The target is an arylamine N-acetyltransferase from the OSLEUM clade.

Target sequence: MSAKSARPTYDADQISKYLKHISLPEDSKDLFHAPGKLHHCNNALKFLTQLQRHQIATVPFENLSLHYSRDHTISLDPGYLFNKVVDRGHGGYCMENNCFFGTVLRSLGFNVFSAGARVNTGANGTGEDRWEGWSHMVNIVTLSSGQKYMLDVGFGGNGPIQPLLLNPSAAPTQHIAPAEARLVHENIPHNTDPNQKLWQYQHRIDPQSEWQTMYCFTELEFLPKDYEVMNFWTSQSRKSWFTYSVVAVKMILEGEDVVGTLVLSGGDVKRRVQGKTEHLRTCKTEEERVQALRDVFGLRLTDEERRGIGGMVTELKE

Starting minibinder sequence: SLAEFLKSRGFSPEAVKLIQDAYKRYGYHGDITPEIREDYKRRYKKMSKKEKDYFDRLFYILL

All structures and binding effects described here are model predictions, and experiments might show otherwise.

The first variant, Tyr23Leu + Leu62Tyr, scores below the starting baseline. Tyr23, in the binder's second helix, lies against target Ala123 and Gln212 and hydrogen-bonds to the latter, which a leucine side chain cannot do. Leu62, in the binder's C-terminal loop, only grazes target Ser265. The variant cannot be placed reliably, and either mutation could be responsible.

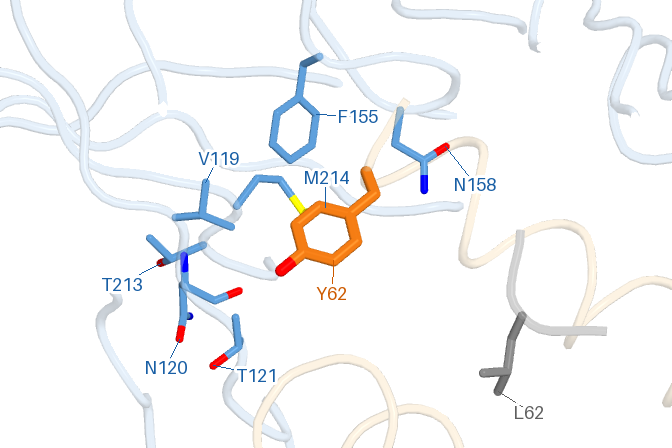
Leu62Tyr laid onto the earlier pose, with the old side chain gray, the new one orange and target residues, including Thr121, Phe155 and Met214, blue. Here and below, any dashes link polar atoms that lie close in one sampled model; the discussion ignores those that don't recur across predictions.

Lys49Arg + Tyr60His is predicted to be tolerated, with no gain, so the baseline stands. In the binder's fourth helix, Arg49 loses the lysine's hydrogen bond to the backbone of target Thr277. In the terminal loop, His60 gives up the tyrosine's bonds to the target backbone at Phe155 and Gly157, but still rests on Gly157 and Val249 and adds a bond to Arg272, which may compensate.

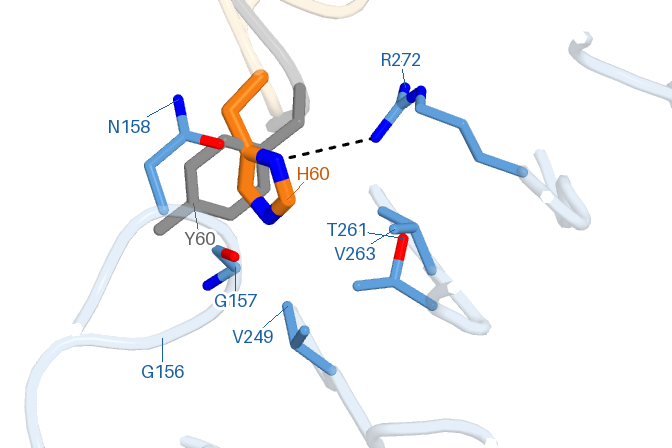
Tyr60His with target Gly157, Val249 and Arg272.

Phe5Glu + Arg57Asn scores above the baseline and replaces it. In the binder's first helix, Glu5 trades the ring's contact with target Gln208 for a hydrogen bond to Ser209. In the fourth, Asn57 loses the arginine's bond to the backbone of target Ile205 but gains bonds to Arg272 and the Gly275 backbone. Although binder Asp56 loses its salt bridge to Arg272, a neutral amide may suit this positive neighbor better than another arginine. Neither mutation is tested alone.

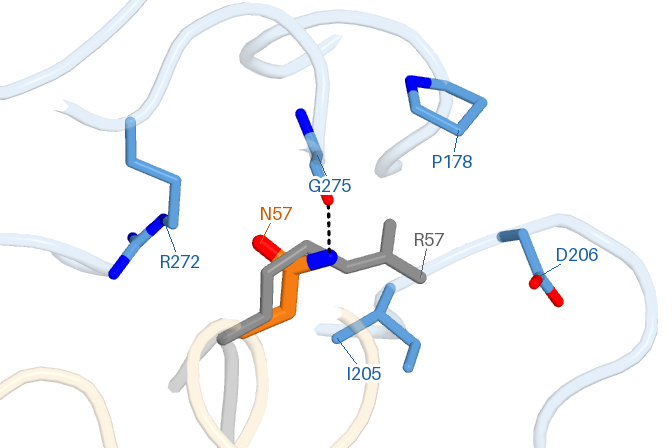
Arg57Asn with target Ile205, Arg272 and Gly275.

Tyr23His is inferior by the score and yields no dependable pose. Histidine is aromatic and can hydrogen-bond, but it may be too short to reproduce the binder tyrosine's fit against target Ala123 and Gln212.

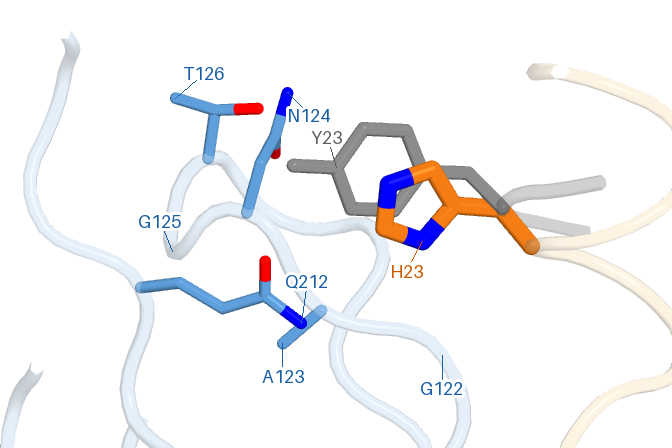
Tyr23His with target Ala123 and Gln212.

Ile61Gln is predicted to be damaging. In the baseline, binder Ile61 leans on target Trp241 while its backbone bonds to Ser265. The variant's placement is uncertain, but a polar amide is plausibly a poor partner for this nonpolar surface.

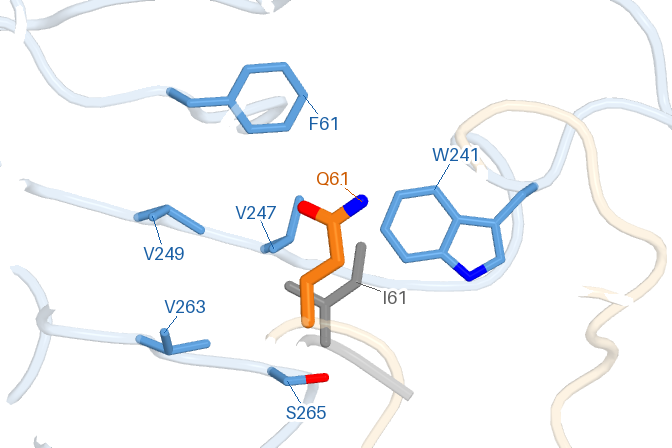
Ile61Gln with target Trp241, Val247, Val249 and Ser265.

Asp53Ala + Leu63Asp scores far below the baseline, with no trustworthy pose. Alanine cannot make the side-chain hydrogen bonds available to Asp53, a fourth-helix residue that lies on target Lys276 and bonds to the Thr277 backbone. The binder's last residue, Leu63, only brushes target Asp268 and Lys270, and an acid there might be repelled by Asp268. The two effects cannot be separated.

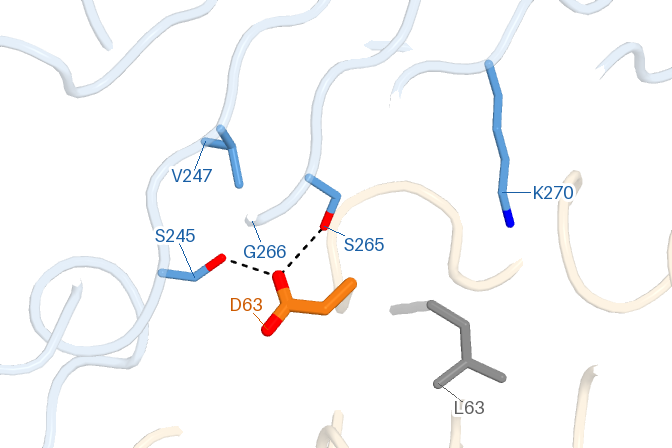
Leu63Asp with target Ser265, Gly266 and Lys270.

Lys41Ile scores level with the baseline and is not retained. The binder's third helix loses its salt bridge to target Asp268, and isoleucine finds no lasting contact, which suggests that this ion pair contributes little.

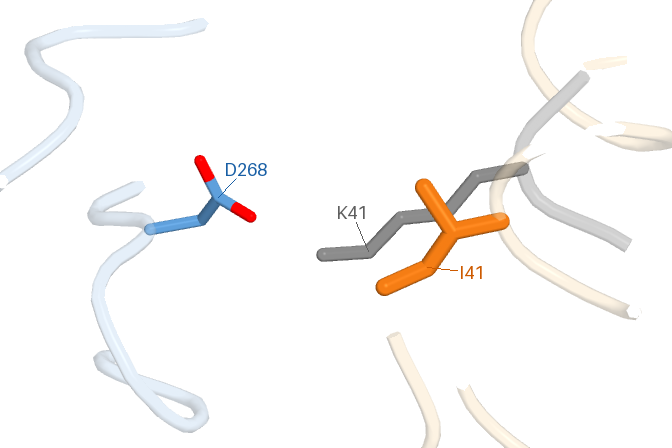
Lys41Ile with target Asp268.

Arg25Phe + Ile61Met is superior by the score and becomes the baseline. Position 25, in the binder's second helix, exchanges a marginal contact with target Arg130 for one with Trp241. Met61 keeps the isoleucine's contacts and also reaches target Phe61, Val247 and Val249. Elsewhere, binder His29, Asp31 and Ile32 settle against target Thr121, Tyr244 and Trp241, respectively. A flexible, nonpolar methionine may fill its site better, though Phe25 could share the credit.

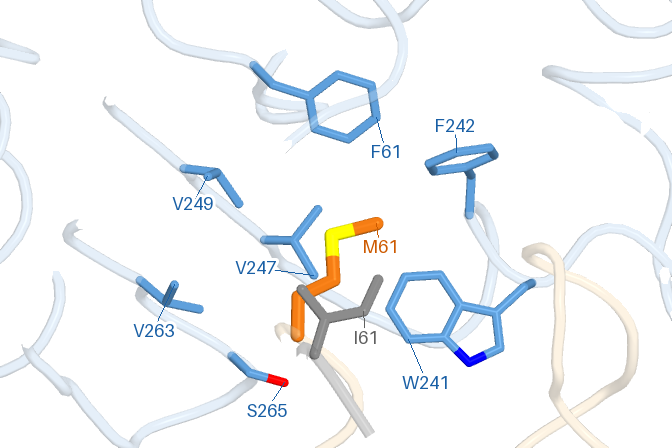
Ile61Met with target Phe61, Trp241, Val247 and Val249.

For Lys24Glu + Leu62Ala, the prediction is severe damage. Glu24, in the binder's second helix, turns a faint contact with target Arg130 into a salt bridge. However, Ala62 gives up most of the leucine's packing on target Trp241 and its backbone bond to Ser265, while binder Tyr28 loses its hold on target Phe155. These losses probably outweigh the new charge pair.

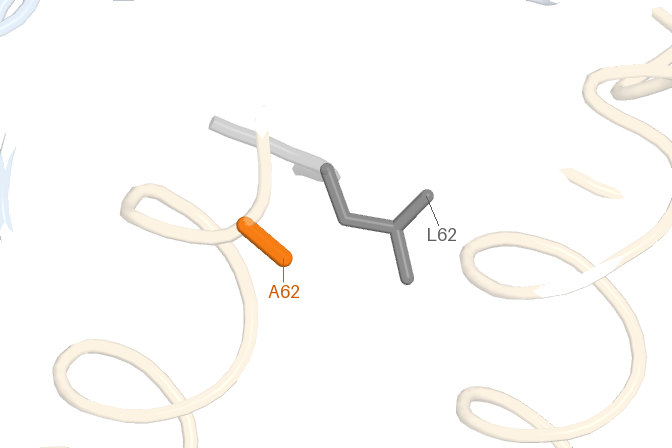
Leu62Ala, with the old binder laid onto the new pose and no target residue close enough to be drawn.

Tyr28Trp + Asp56Pro scores below the baseline. Tyr28, in the loop after the binder's second helix, nestles among target Phe155, Trp241 and Phe242, while binder Asp56 pairs with target Lys270 and bonds to Arg272 and Thr277. The variant adopts a different pose, with Trp28 against target His175, His203 and Ile205, and Pro56 just grazing Lys239. The larger ring may not fit the original site, and proline both removes a charge and could distort the fourth helix.

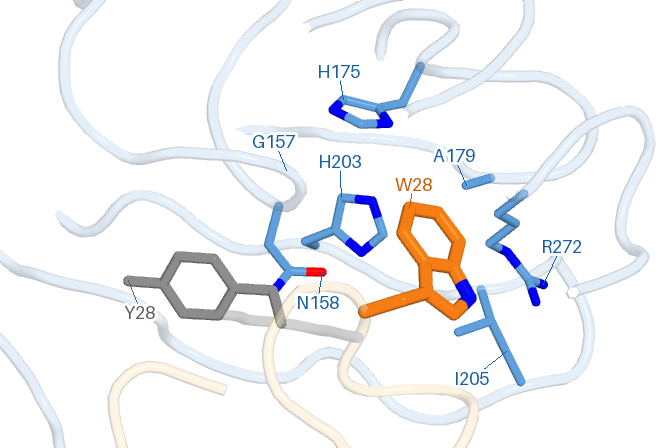
Tyr28Trp with target His175, His203 and Ile205, the old binder laid onto the new pose.

Arg37Glu + Asp53Tyr is far inferior by the score, and its position on the target is unresolved. The first mutation reverses the charge of a third-helix residue that hydrogen-bonds to target Ser245 and Ser265. The second puts a bulky ring where a small acid meets target Lys276 and Thr277. Both replacements of binder Asp53 accompany large drops, which suggests that it matters, although neither isolates it.

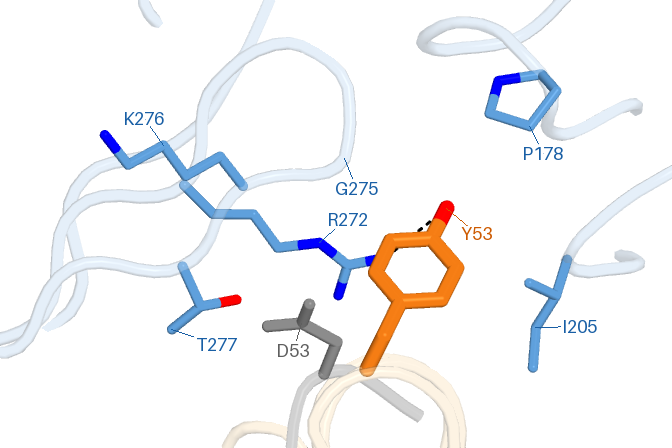
Asp53Tyr with target Lys276 and Thr277.

Tyr60Pro is predicted to be highly advantageous and is carried forward. Binder Pro60 stays against target Gly157 and Asn158 but lacks the tyrosine's contacts with Phe155, Gly156 and Val249. Its neighbors Met61 and Leu62 also lose some packing, so the contacts do not explain the gain. The earlier histidine variant hints that tyrosine is dispensable here, and proline may help by stiffening the terminal loop.

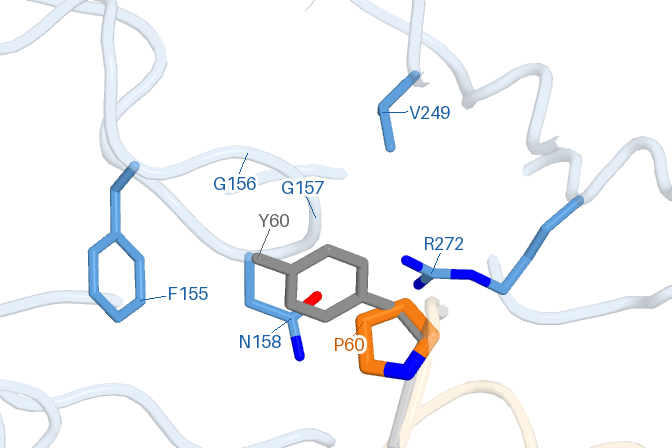
Tyr60Pro with target Gly157, Asn158 and Val249.

Arg9Lys + Arg37Val scores below this new baseline. Arg9, in the binder's first helix, forms a salt bridge with target Asp206 and a hydrogen bond with Ser209, and lysine keeps neither despite its like charge. Binder Val37 likewise drops the bonds to target Ser245 and Ser265. Arginine's reach and multiple hydrogen-bond donors may matter at one or both sites.

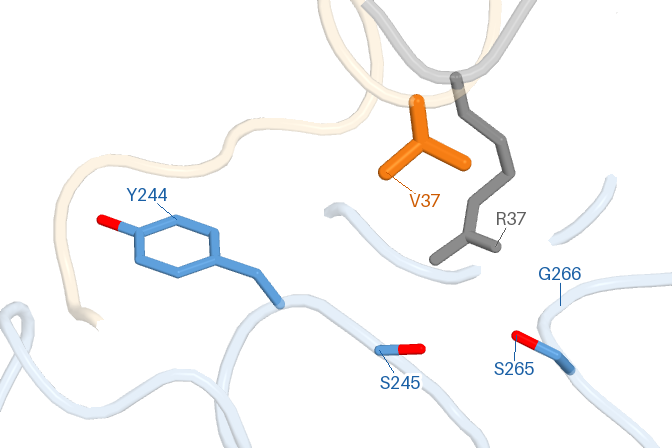
Arg37Val with target Ser245 and Ser265.

Tyr23Arg + Tyr28Lys is inferior by the score. Binder Arg23 still touches target Ala123 but makes no bond to Gln212. Binder Lys28 has no persistent contact, whereas the tyrosine sits among target Phe61, Phe155, Trp241 and Phe242 and bonds to the Phe155 backbone. A flexible, charged chain seems a poor substitute for the ring in this aromatic cluster.

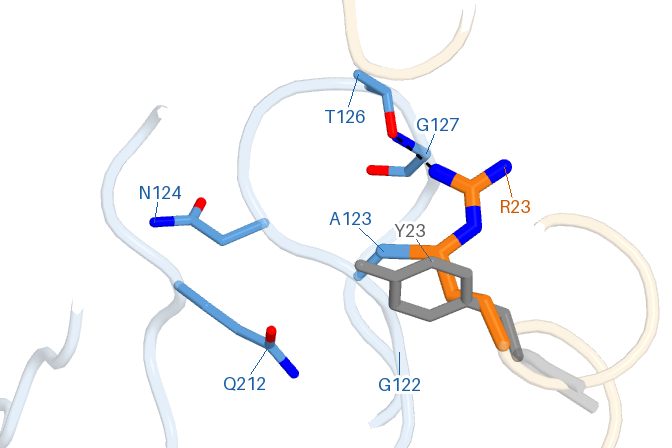
Tyr23Arg with target Ala123 and Gln212.

Met61Phe is predicted to be damaging. The binder's new ring keeps the contacts with target Trp241, Val249 and Ser265 and adds Gly156 and Gly157, but misses the target's Phe61. Binder Pro60 also loses contact with target Asn158. Together with the glutamine result, this suggests that the site selects for shape as well as nonpolar character.

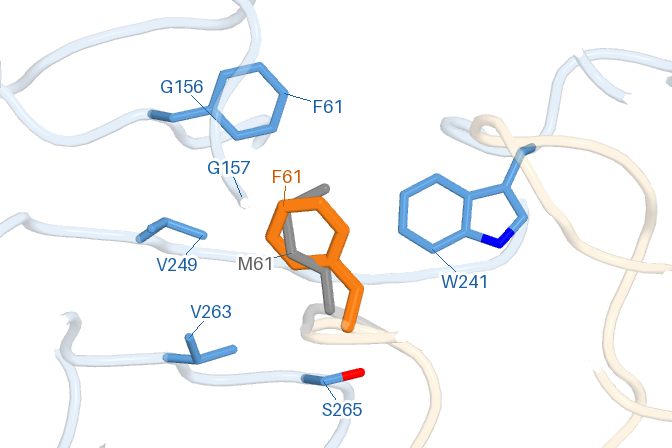
Met61Phe in the binder, with target Phe61, Gly157, Trp241 and Val249.

Tyr26Ile + Tyr28Leu scores below the baseline. Binder loop residue 26 shifts its contact from target Thr121 to Met214. Binder Leu28 still meets target Phe155, Trp241 and Phe242, but loses Phe61 and the bond to the Phe155 backbone. Nonpolar bulk alone may therefore be insufficient, although Ile26 could also contribute to the decline.

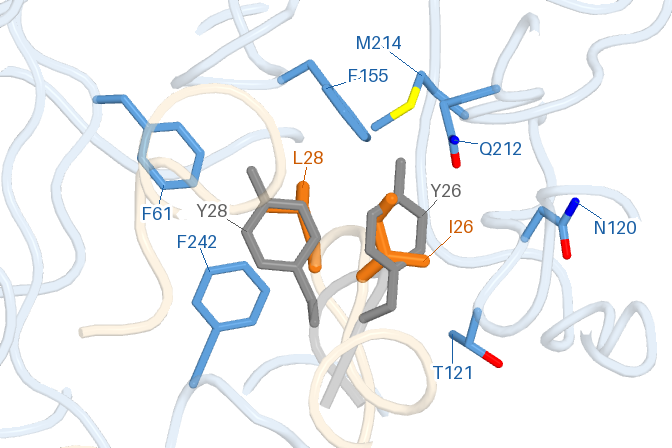
Tyr26Ile + Tyr28Leu with target Phe61, Thr121, Phe155, Met214 and Phe242.

The best design overall carries Phe5Glu + Arg25Phe + Arg57Asn + Tyr60Pro + Ile61Met. It scores far above the start, and its interface is predicted with confidence.

Final sequence: SLAEELKSRGFSPEAVKLIQDAYKFYGYHGDITPEIREDYKRRYKKMSKKEKDYFDNLFPMLL

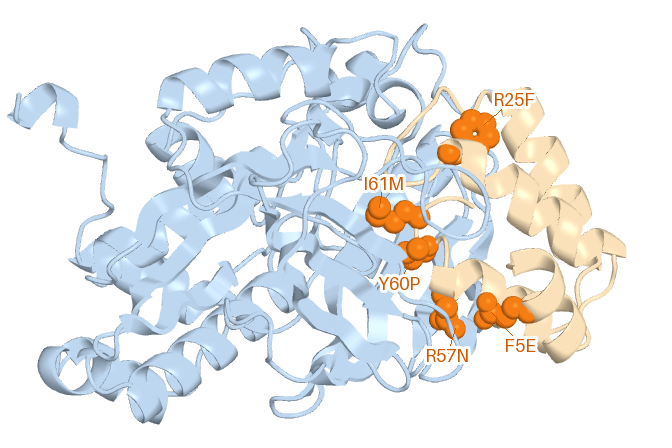
The final complex, with the target pale blue, the binder pale orange and side chains that differ from the start as orange spheres.

Against this target, the predictions favor a binder that covers the nonpolar surface around Phe61, Phe155, Trp241, Phe242 and Val249, using a ring that can also hydrogen-bond (Tyr28) and a flexible nonpolar chain (Met61). They also favor tyrosine at binder position 23, facing target Ala123 and Gln212, and proline at 60, which gives the clearest single-mutation gain.

Around this core, evidence from paired mutations supports binder Arg9 at target Asp206, Arg37 at Ser245 and Ser265, the small acids Asp53 and Asp56 along the strands bearing Lys270 and Thr277, and a neutral Asn57 beside Arg272. Binder Glu5, Phe25 and Leu62 have similarly shared support, while the salt bridge from Lys41 appears optional.

The predictions argue against a polar amide or a rigid ring at binder position 61, against the tested replacements of Tyr23, Tyr28 and Asp53, and against adding a salt bridge at the expense of nonpolar packing.